Client: The target is large ribosomal subunit protein bL21 from Hamiltonella defensa subsp. Acyrthosiphon pisum.

Its sequence: MYAVFQSGGKQHRVTEGETVRLEKLSNVTGEKINFNQVLMISDGETIKVGAPLINGGLVQAEVMAHGRADKIKIIKFRRRKHYRKQQGHRQWFTDVKIIGIIS

The starting nanobody: EVQLLESGGGLVQPGGSLRLSCAASGFTSDYYYMSWVRQAPGKGPEWVSGIISYIPVTYYARSVKGRFTISRDNSKNTLYLQMNSLRAEDTAVYYCARTDVAKVKTPGNRDFDYRGQGTLVTVSS

Predicted complex (target, then binder):
């Protein structure tokens, strides 16, 4: 059984028990969350496909971790007087474990 | 008005390949299931392959899996069926079809909203 759901403007095909990396969510680690933006559910023989979303479809997940893709900072050059506004938009992610798929 | 126009059929030897195209026009919704259905002489329609228009999910009948590939070019509103390792039993008129996703309960759904006129594929020595 698998589902396709949308989070962060991206589609994710998932099965129960899978850990999937999503764009950053505000939920805390250990929190259980429901994704209701479900596009389809398949049990292998039958399919349910939304237009675009399935009414009543849920993908249940548990937040496992948050992180950032970058590994190290670039050595920077200090400015003496003029400090530039820091706008380090780094790609943050949230890993979730899929704990249920409900149609 | 929705229109589906198949092309690419012809005569090919066993083991050969063909690529079918289905040019689609007149769509007013982005949410549909496109499929290839074939009908051999004296037989009923047989679903071959399907694809969902807005997610990357494809399906194949067991008889063609591994030999046929369905694909889409969204920029051209064109559906394709690449047929490899063709066999005599693949001889049929091939139809392109469209189904509202709300009607799709199985990949092999034959309840079409629209179907093209078909293109003949003959696999023979």
């Amino acid at each position: 059984m698998y589902a396709v759901f949308q989070s962060g403007g991206k589609q994710h095909r998932v099965t129960e028990g899978e850990t999937v990396r999503l764009e950053k969510l505000s939920n805390v680690t250990g929190e259980k969350i429901n994704f209701n933006q479900v596009l389809m559910i398949s049990d292998g023989e039958t399919i349910k496909v939304g237009a675009p979303l399935i009414n009543g479809g849920l993908v249940q997940a548990e937040v496992m971790a948050h992180g950032r893709a970058d590994k190290i900072k670039i050595i920077k050059f200090r400015r003496r007087k003029h400090y530039r506004k820091q706008q380090g938009h780094r790609q943050w992610f949230t890993d979730v474990k899929i704990i249920g798929i409900i149609s | 008005e929705v229109q589906l126009l198949e092309s690419g059929g012809g005569l090919v030897q066993p083991g050969g390949s063909l690529r079918l195209s289905c040019a689609a026009s007149g769509f007013t919704s982005d949410y549909y299931y496109m499929s290839w259905v074939r009908q051999a002489p004296g037989k009923g329609p047989e679903w071959v392959s399907g694809i969902i228009s807005y997610i990357p999910v494809t399906y194949y009948a067991r008889s063609v899996k591994g030999r046929f590939t369905i694909s889409r070019d969204n920029s051209k509103n064109t559906l394709y069926l690449q047929m490899n390792s063709l066999r005599a039993e693949d001889t049929a008129v091939y139809y392109c079809a469209r189904t509202d996703v709300a009607k799709v309960k199985t990949p092999g759904n034959r309840d079409f909203d629209y179907r093209g006129q078909g293109t003949l594929v003959t696999v023979s020595s």

Consultant: Every structure and outcome here is a computed prediction, with no binding measurements behind it.

Client: Numbering each chain sequentially, the first mutant has alanine in place of the binder's Asp100, in CDR3. Is it predicted to bind less or more avidly than the start?

Consultant: About equally avidly. Neither version settles reliably on the target, so there are no contacts to interpret. The start remains our template, the best design so far.

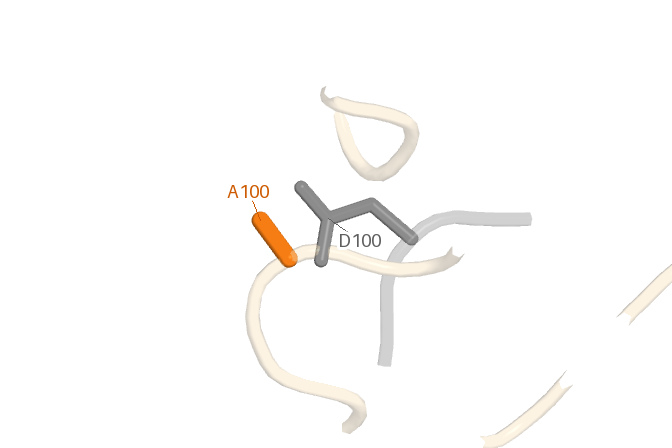
Alanine (new side chain, orange) in place of Asp100 (old, gray), with no target residue (otherwise blue) near enough to draw. Throughout, dashed lines are the polar contacts of just the one model drawn; the text goes by what most predictions agree on, which may be fewer bonds.

Client: Does tryptophan in place of Tyr59, in CDR2, give better affinity than the template has?

Consultant: Yes, better predicted affinity. The binder now takes a credible position, with Trp59 against the target's Met40 and Ile47. The larger ring probably covers these hydrophobic strand residues more fully. This mutant becomes the template.

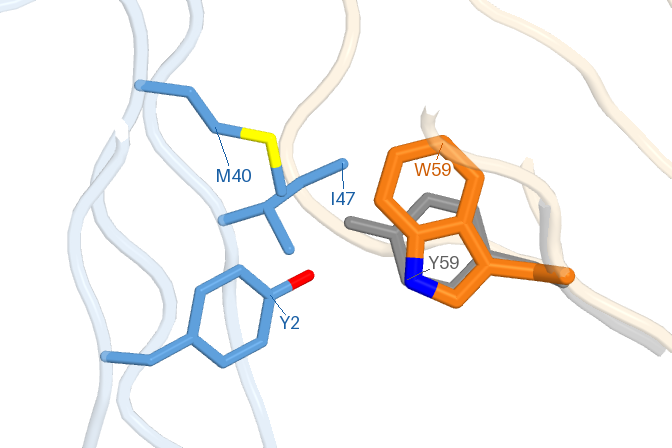
Tryptophan in place of Tyr59, with target residues Tyr2, Met40 and Ile47.

Client: In CDR3, Lys105 shares a backbone hydrogen bond with the target's Ile47, and Pro107 rests on that same residue. Is binding lost with valine in place of Lys105 and lysine in place of Pro107?

Consultant: Yes, predicted binding declines sharply. No dependable arrangement remains, so the contacts cannot say why, and neither mutation can be blamed alone.

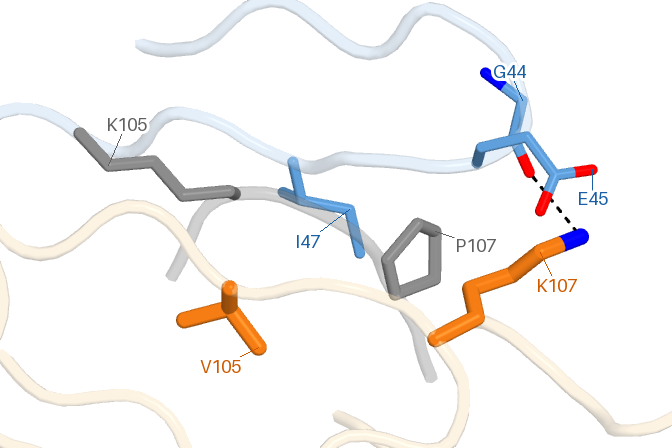
Valine in place of Lys105 and lysine in place of Pro107, with the old binder overlaid on the new pose beside target residues Gly44, Glu45 and Ile47.

Client: Suppose I say that tyrosine in place of Pro107, by itself, would impair recognition. True?

Consultant: Not true; modelled recognition stays steady. Tyr107 lies against the target's Ile47 and Glu45 and pairs backbones with Glu45. Elsewhere some contacts form while others vanish, including the binder's Tyr54 bond to the target's Gln11, so the changes may cancel. The template stays.

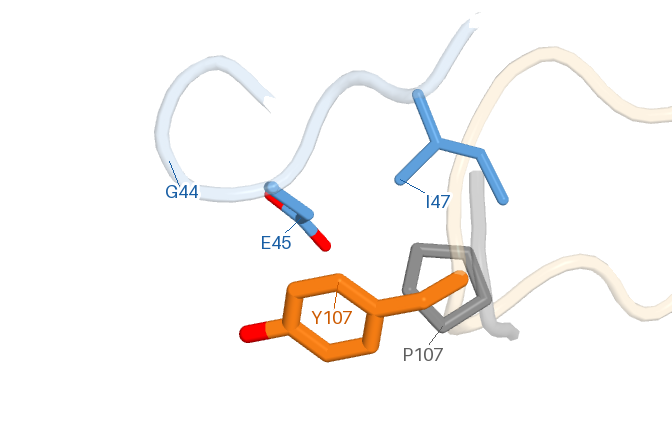
Tyrosine in place of Pro107, with target residues Gly44, Glu45 and Ile47.

Client: Gly108 in CDR3 has no consistent contact. With arginine in place of Gly108, does the nanobody bind less or more avidly?

Consultant: About equally avidly, by prediction. Arg108 only grazes the target's Glu45, perhaps too loosely for their opposite charges to help. It isn't carried forward.

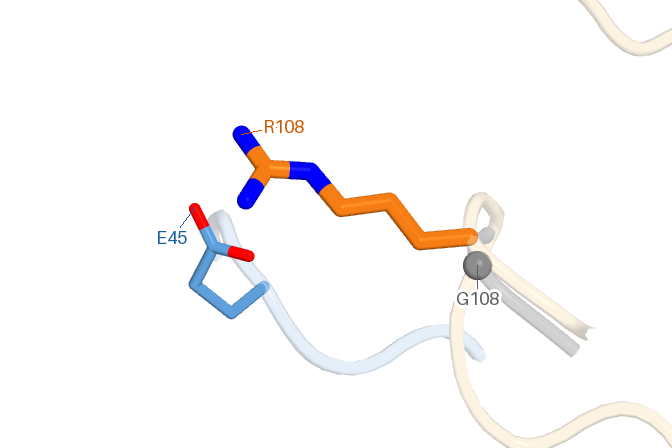
Arginine in place of Gly108, with target residue Glu45.

Client: In CDR2, Ile52 sits on the target's Val49. The binder's Tyr54 touches the target's Pro52, hydrogen-bonds to the Gly50 backbone, and uses its own backbone to bond with Gln11. Does phenylalanine in place of both Ile52 and Tyr54 give better affinity?

Consultant: No, far poorer predicted affinity, and the binder's placement becomes uncertain. A ring at 52 might crowd the interface, or the lost hydroxyl might matter; this pair alone cannot tell us.

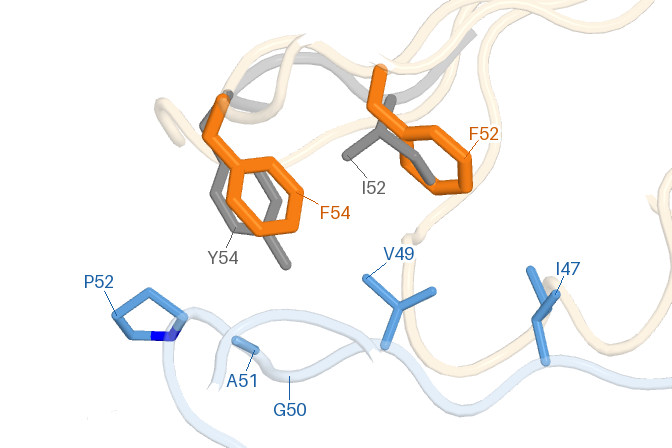
Phenylalanine in place of Ile52 and Tyr54, with target residues Ile47 and Val49 through Pro52.

Client: Is binding lost with only phenylalanine in place of Tyr54, removing the hydroxyl that reaches the target's Gly50?

Consultant: No, the prediction is a gain. Phe54 keeps its hold on the target's Gln11 and Pro52 and adds Leu39 and Val49, while the binder's Ile55 meets the target's Gln11 and Met40. This greasy patch seems to prefer a nonpolar ring, which points to Phe52 as the previous mutant's problem. Phe54 joins Trp59 in the template.

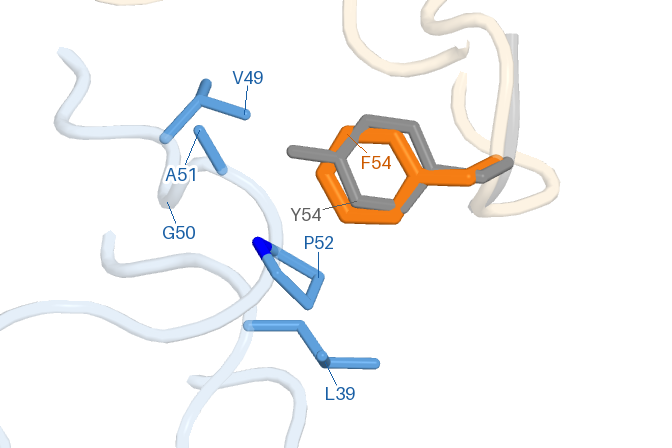
Phenylalanine in place of Tyr54, with target residues Leu39 and Val49 through Pro52.

Client: Pro56 in CDR2 just brushes the target's Gln11. Aspartate in place of Pro56 would impair recognition. True?

Consultant: True, predicted recognition is severely impaired, with no trustworthy fit left. Proline may hold the loop in shape, or a charge may be unwelcome so near hydrophobic contacts.

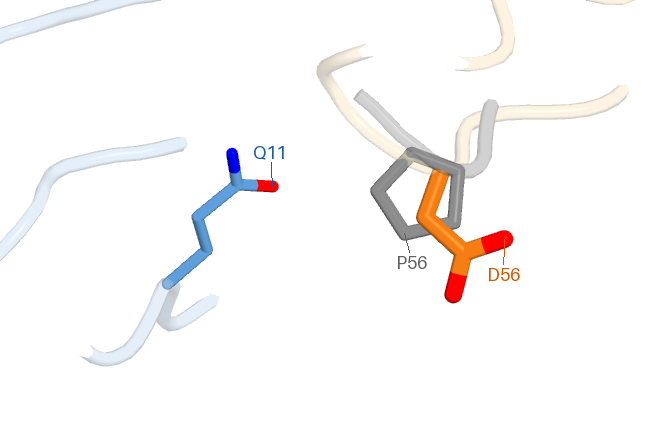
Aspartate in place of Pro56, with target residue Gln11.

Client: Val101 in CDR3 nestles against the target's Val49 and Ala51. Is binding less or more avid with leucine in place of Val101?

Consultant: Much less avid, as modelled. Leu101 keeps Val49 but loses Ala51, and the binder's Phe54, Ile55 and Pro107 each lose a contact. The longer side chain probably disturbs the seating of both loops.

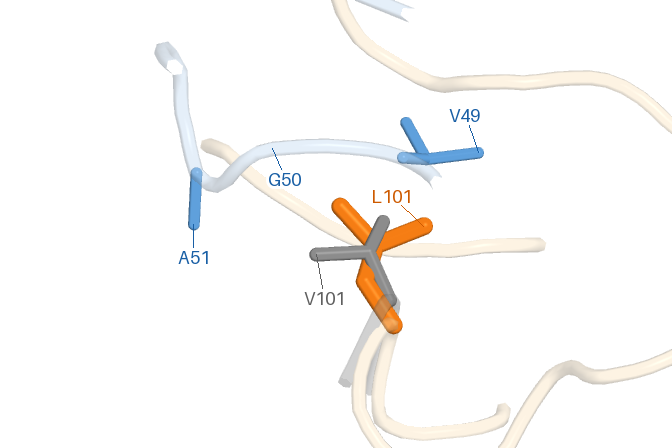
Leucine in place of Val101, with target residues Val49, Gly50 and Ala51.

Client: In CDR3, Val104 leans on the target's Ile47, beside the backbone bond from Lys105. Do lysine in place of Val104 and leucine in place of Lys105 give better affinity?

Consultant: No, much poorer computed affinity. Leu105 keeps the bond and touches Ile47, but Lys104 shifts to the target's Thr46, and the binder's Val101 loses both partners. A charged residue at a hydrophobic position is a plausible cause, though the two mutations aren't separated.

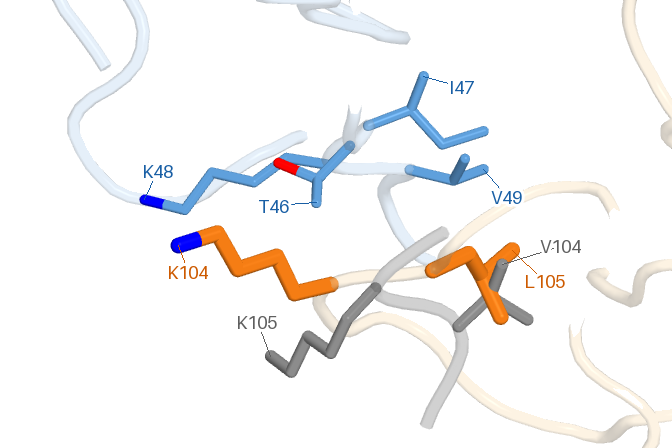
Lysine in place of Val104 and leucine in place of Lys105, with target residues Thr46 through Val49.

Client: Back to the binder's Pro56 and its faint contact with the target's Gln11. Is binding lost with tryptophan in its place?

Consultant: Yes, expected binding drops steeply. Trp56 merely skims the target's Gln11 and Arg13, while the binder's Tyr31 leaves the target's Ala51 and Pro52, and Phe54 leaves Leu39. Since aspartate also fares badly, proline's small, rigid ring is probably what matters.

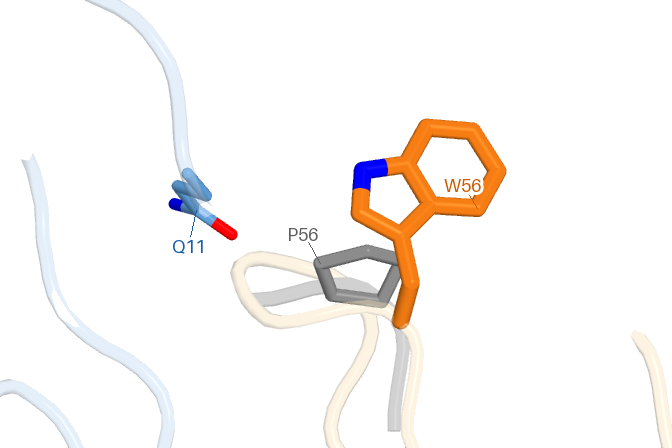
Tryptophan in place of Pro56, with target residue Gln11.

Client: The template's Pro107 still rests on the target's Ile47, and Gly108 has no regular partner. Tyrosine in place of Pro107 together with arginine in place of Gly108 would impair recognition. True?

Consultant: Not true; recognition is predicted to improve. Tyr107 covers the target's Glu45 and Ile47 and pairs backbones with Glu45. That glutamate also gains a salt bridge from the binder's Arg108 and a hydrogen bond to its backbone from Thr106. Tyrosine may position the loop so that arginine can reach. Each mutation was neutral alone, but before Phe54 was present, so cooperation is only an inference. Both enter the template.

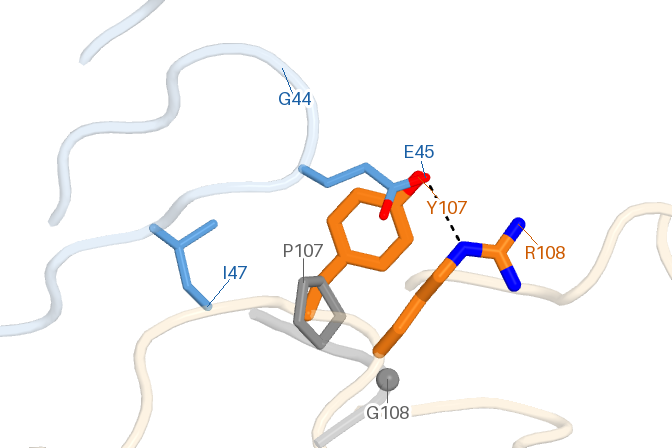
Tyrosine in place of Pro107 and arginine in place of Gly108, with target residues Gly44, Glu45 and Ile47.

Client: The binder's Phe54 contacts the target's Leu39, Val49 and Pro52 and bonds with Gln11. Does leucine in place of Phe54 make binding less or more avid?

Consultant: Less avid, in the prediction. Leu54 retains only a glancing contact with Gln11, and the binder's Tyr31 and Ile55 lose contacts too. Leucine is hydrophobic but apparently cannot fill the space as a ring does.

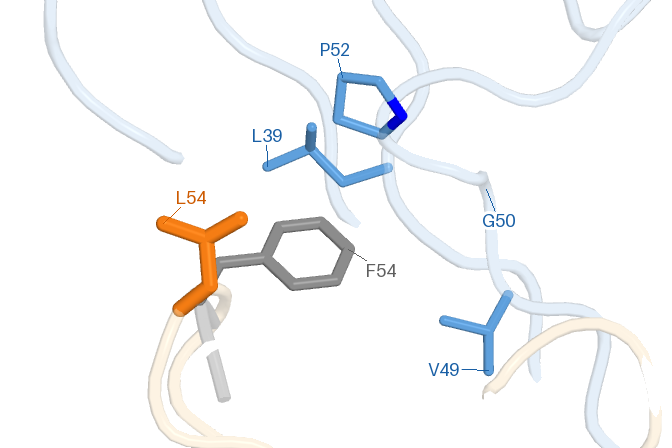
Leucine in place of Phe54, with target residues Leu39, Val49, Gly50 and Pro52.

Client: Does phenylalanine in place of Val104, which lies on the target's Ile47, give better affinity?

Consultant: No, far poorer predicted affinity. Phe104 reaches the target's Ile47 and Val49, but the binder's Lys105 and Thr106 lose their hydrogen bonds to the target's backbone. The bulky ring likely pries the loop away.

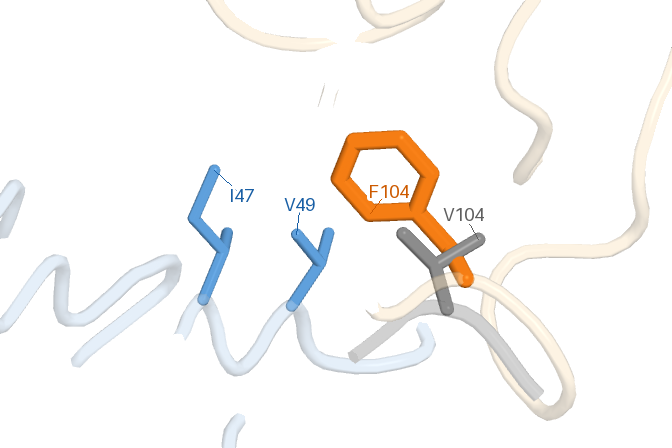
Phenylalanine in place of Val104, with target residues Ile47 and Val49.

Client: Which design is best overall?

Consultant: The one carrying Phe54, Trp59, Tyr107 and Arg108. It is predicted to bind far better than the start, with moderate confidence in its interface.

Its sequence: EVQLLESGGGLVQPGGSLRLSCAASGFTSDYYYMSWVRQAPGKGPEWVSGIISFIPVTWYARSVKGRFTISRDNSKNTLYLQMNSLRAEDTAVYYCARTDVAKVKTYRNRDFDYRGQGTLVTVSS

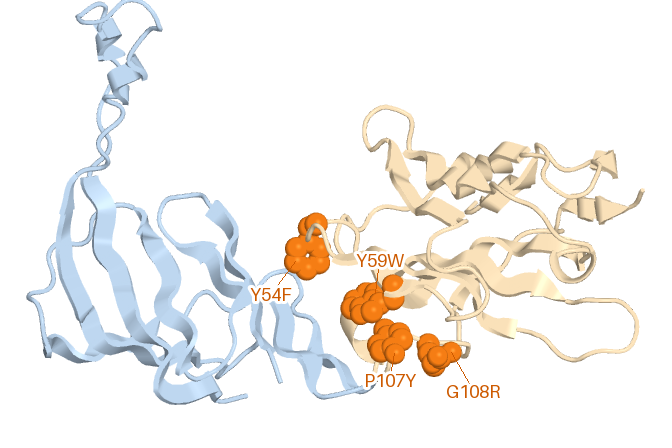
The final complex, with the target pale blue, the binder pale orange and side chains that differ from the start as orange spheres.

Client: What does this target want from a binder?

Consultant: The predictions favor hydrophobic cover over its strands: phenylalanine at binder position 54 against the target's Leu39, Val49 and nearby Pro52, and tryptophan at 59 over Met40 and Ile47. The binder's Tyr31, Ile55 and Val57 extend that cover, while compact, branched side chains suit 52, 101 and 104. They also favor hydrogen bonds from binder residues 105 to 107 to the target's backbone at Ile47 and Glu45, with tyrosine at 107 and arginine at 108 together engaging Glu45.

They argue against extra bulk at 52, 101 or 104, replacing Pro56, or giving up the ring at 54. Lysine at 104 or 107 is also suspect, though each appears only alongside another mutation.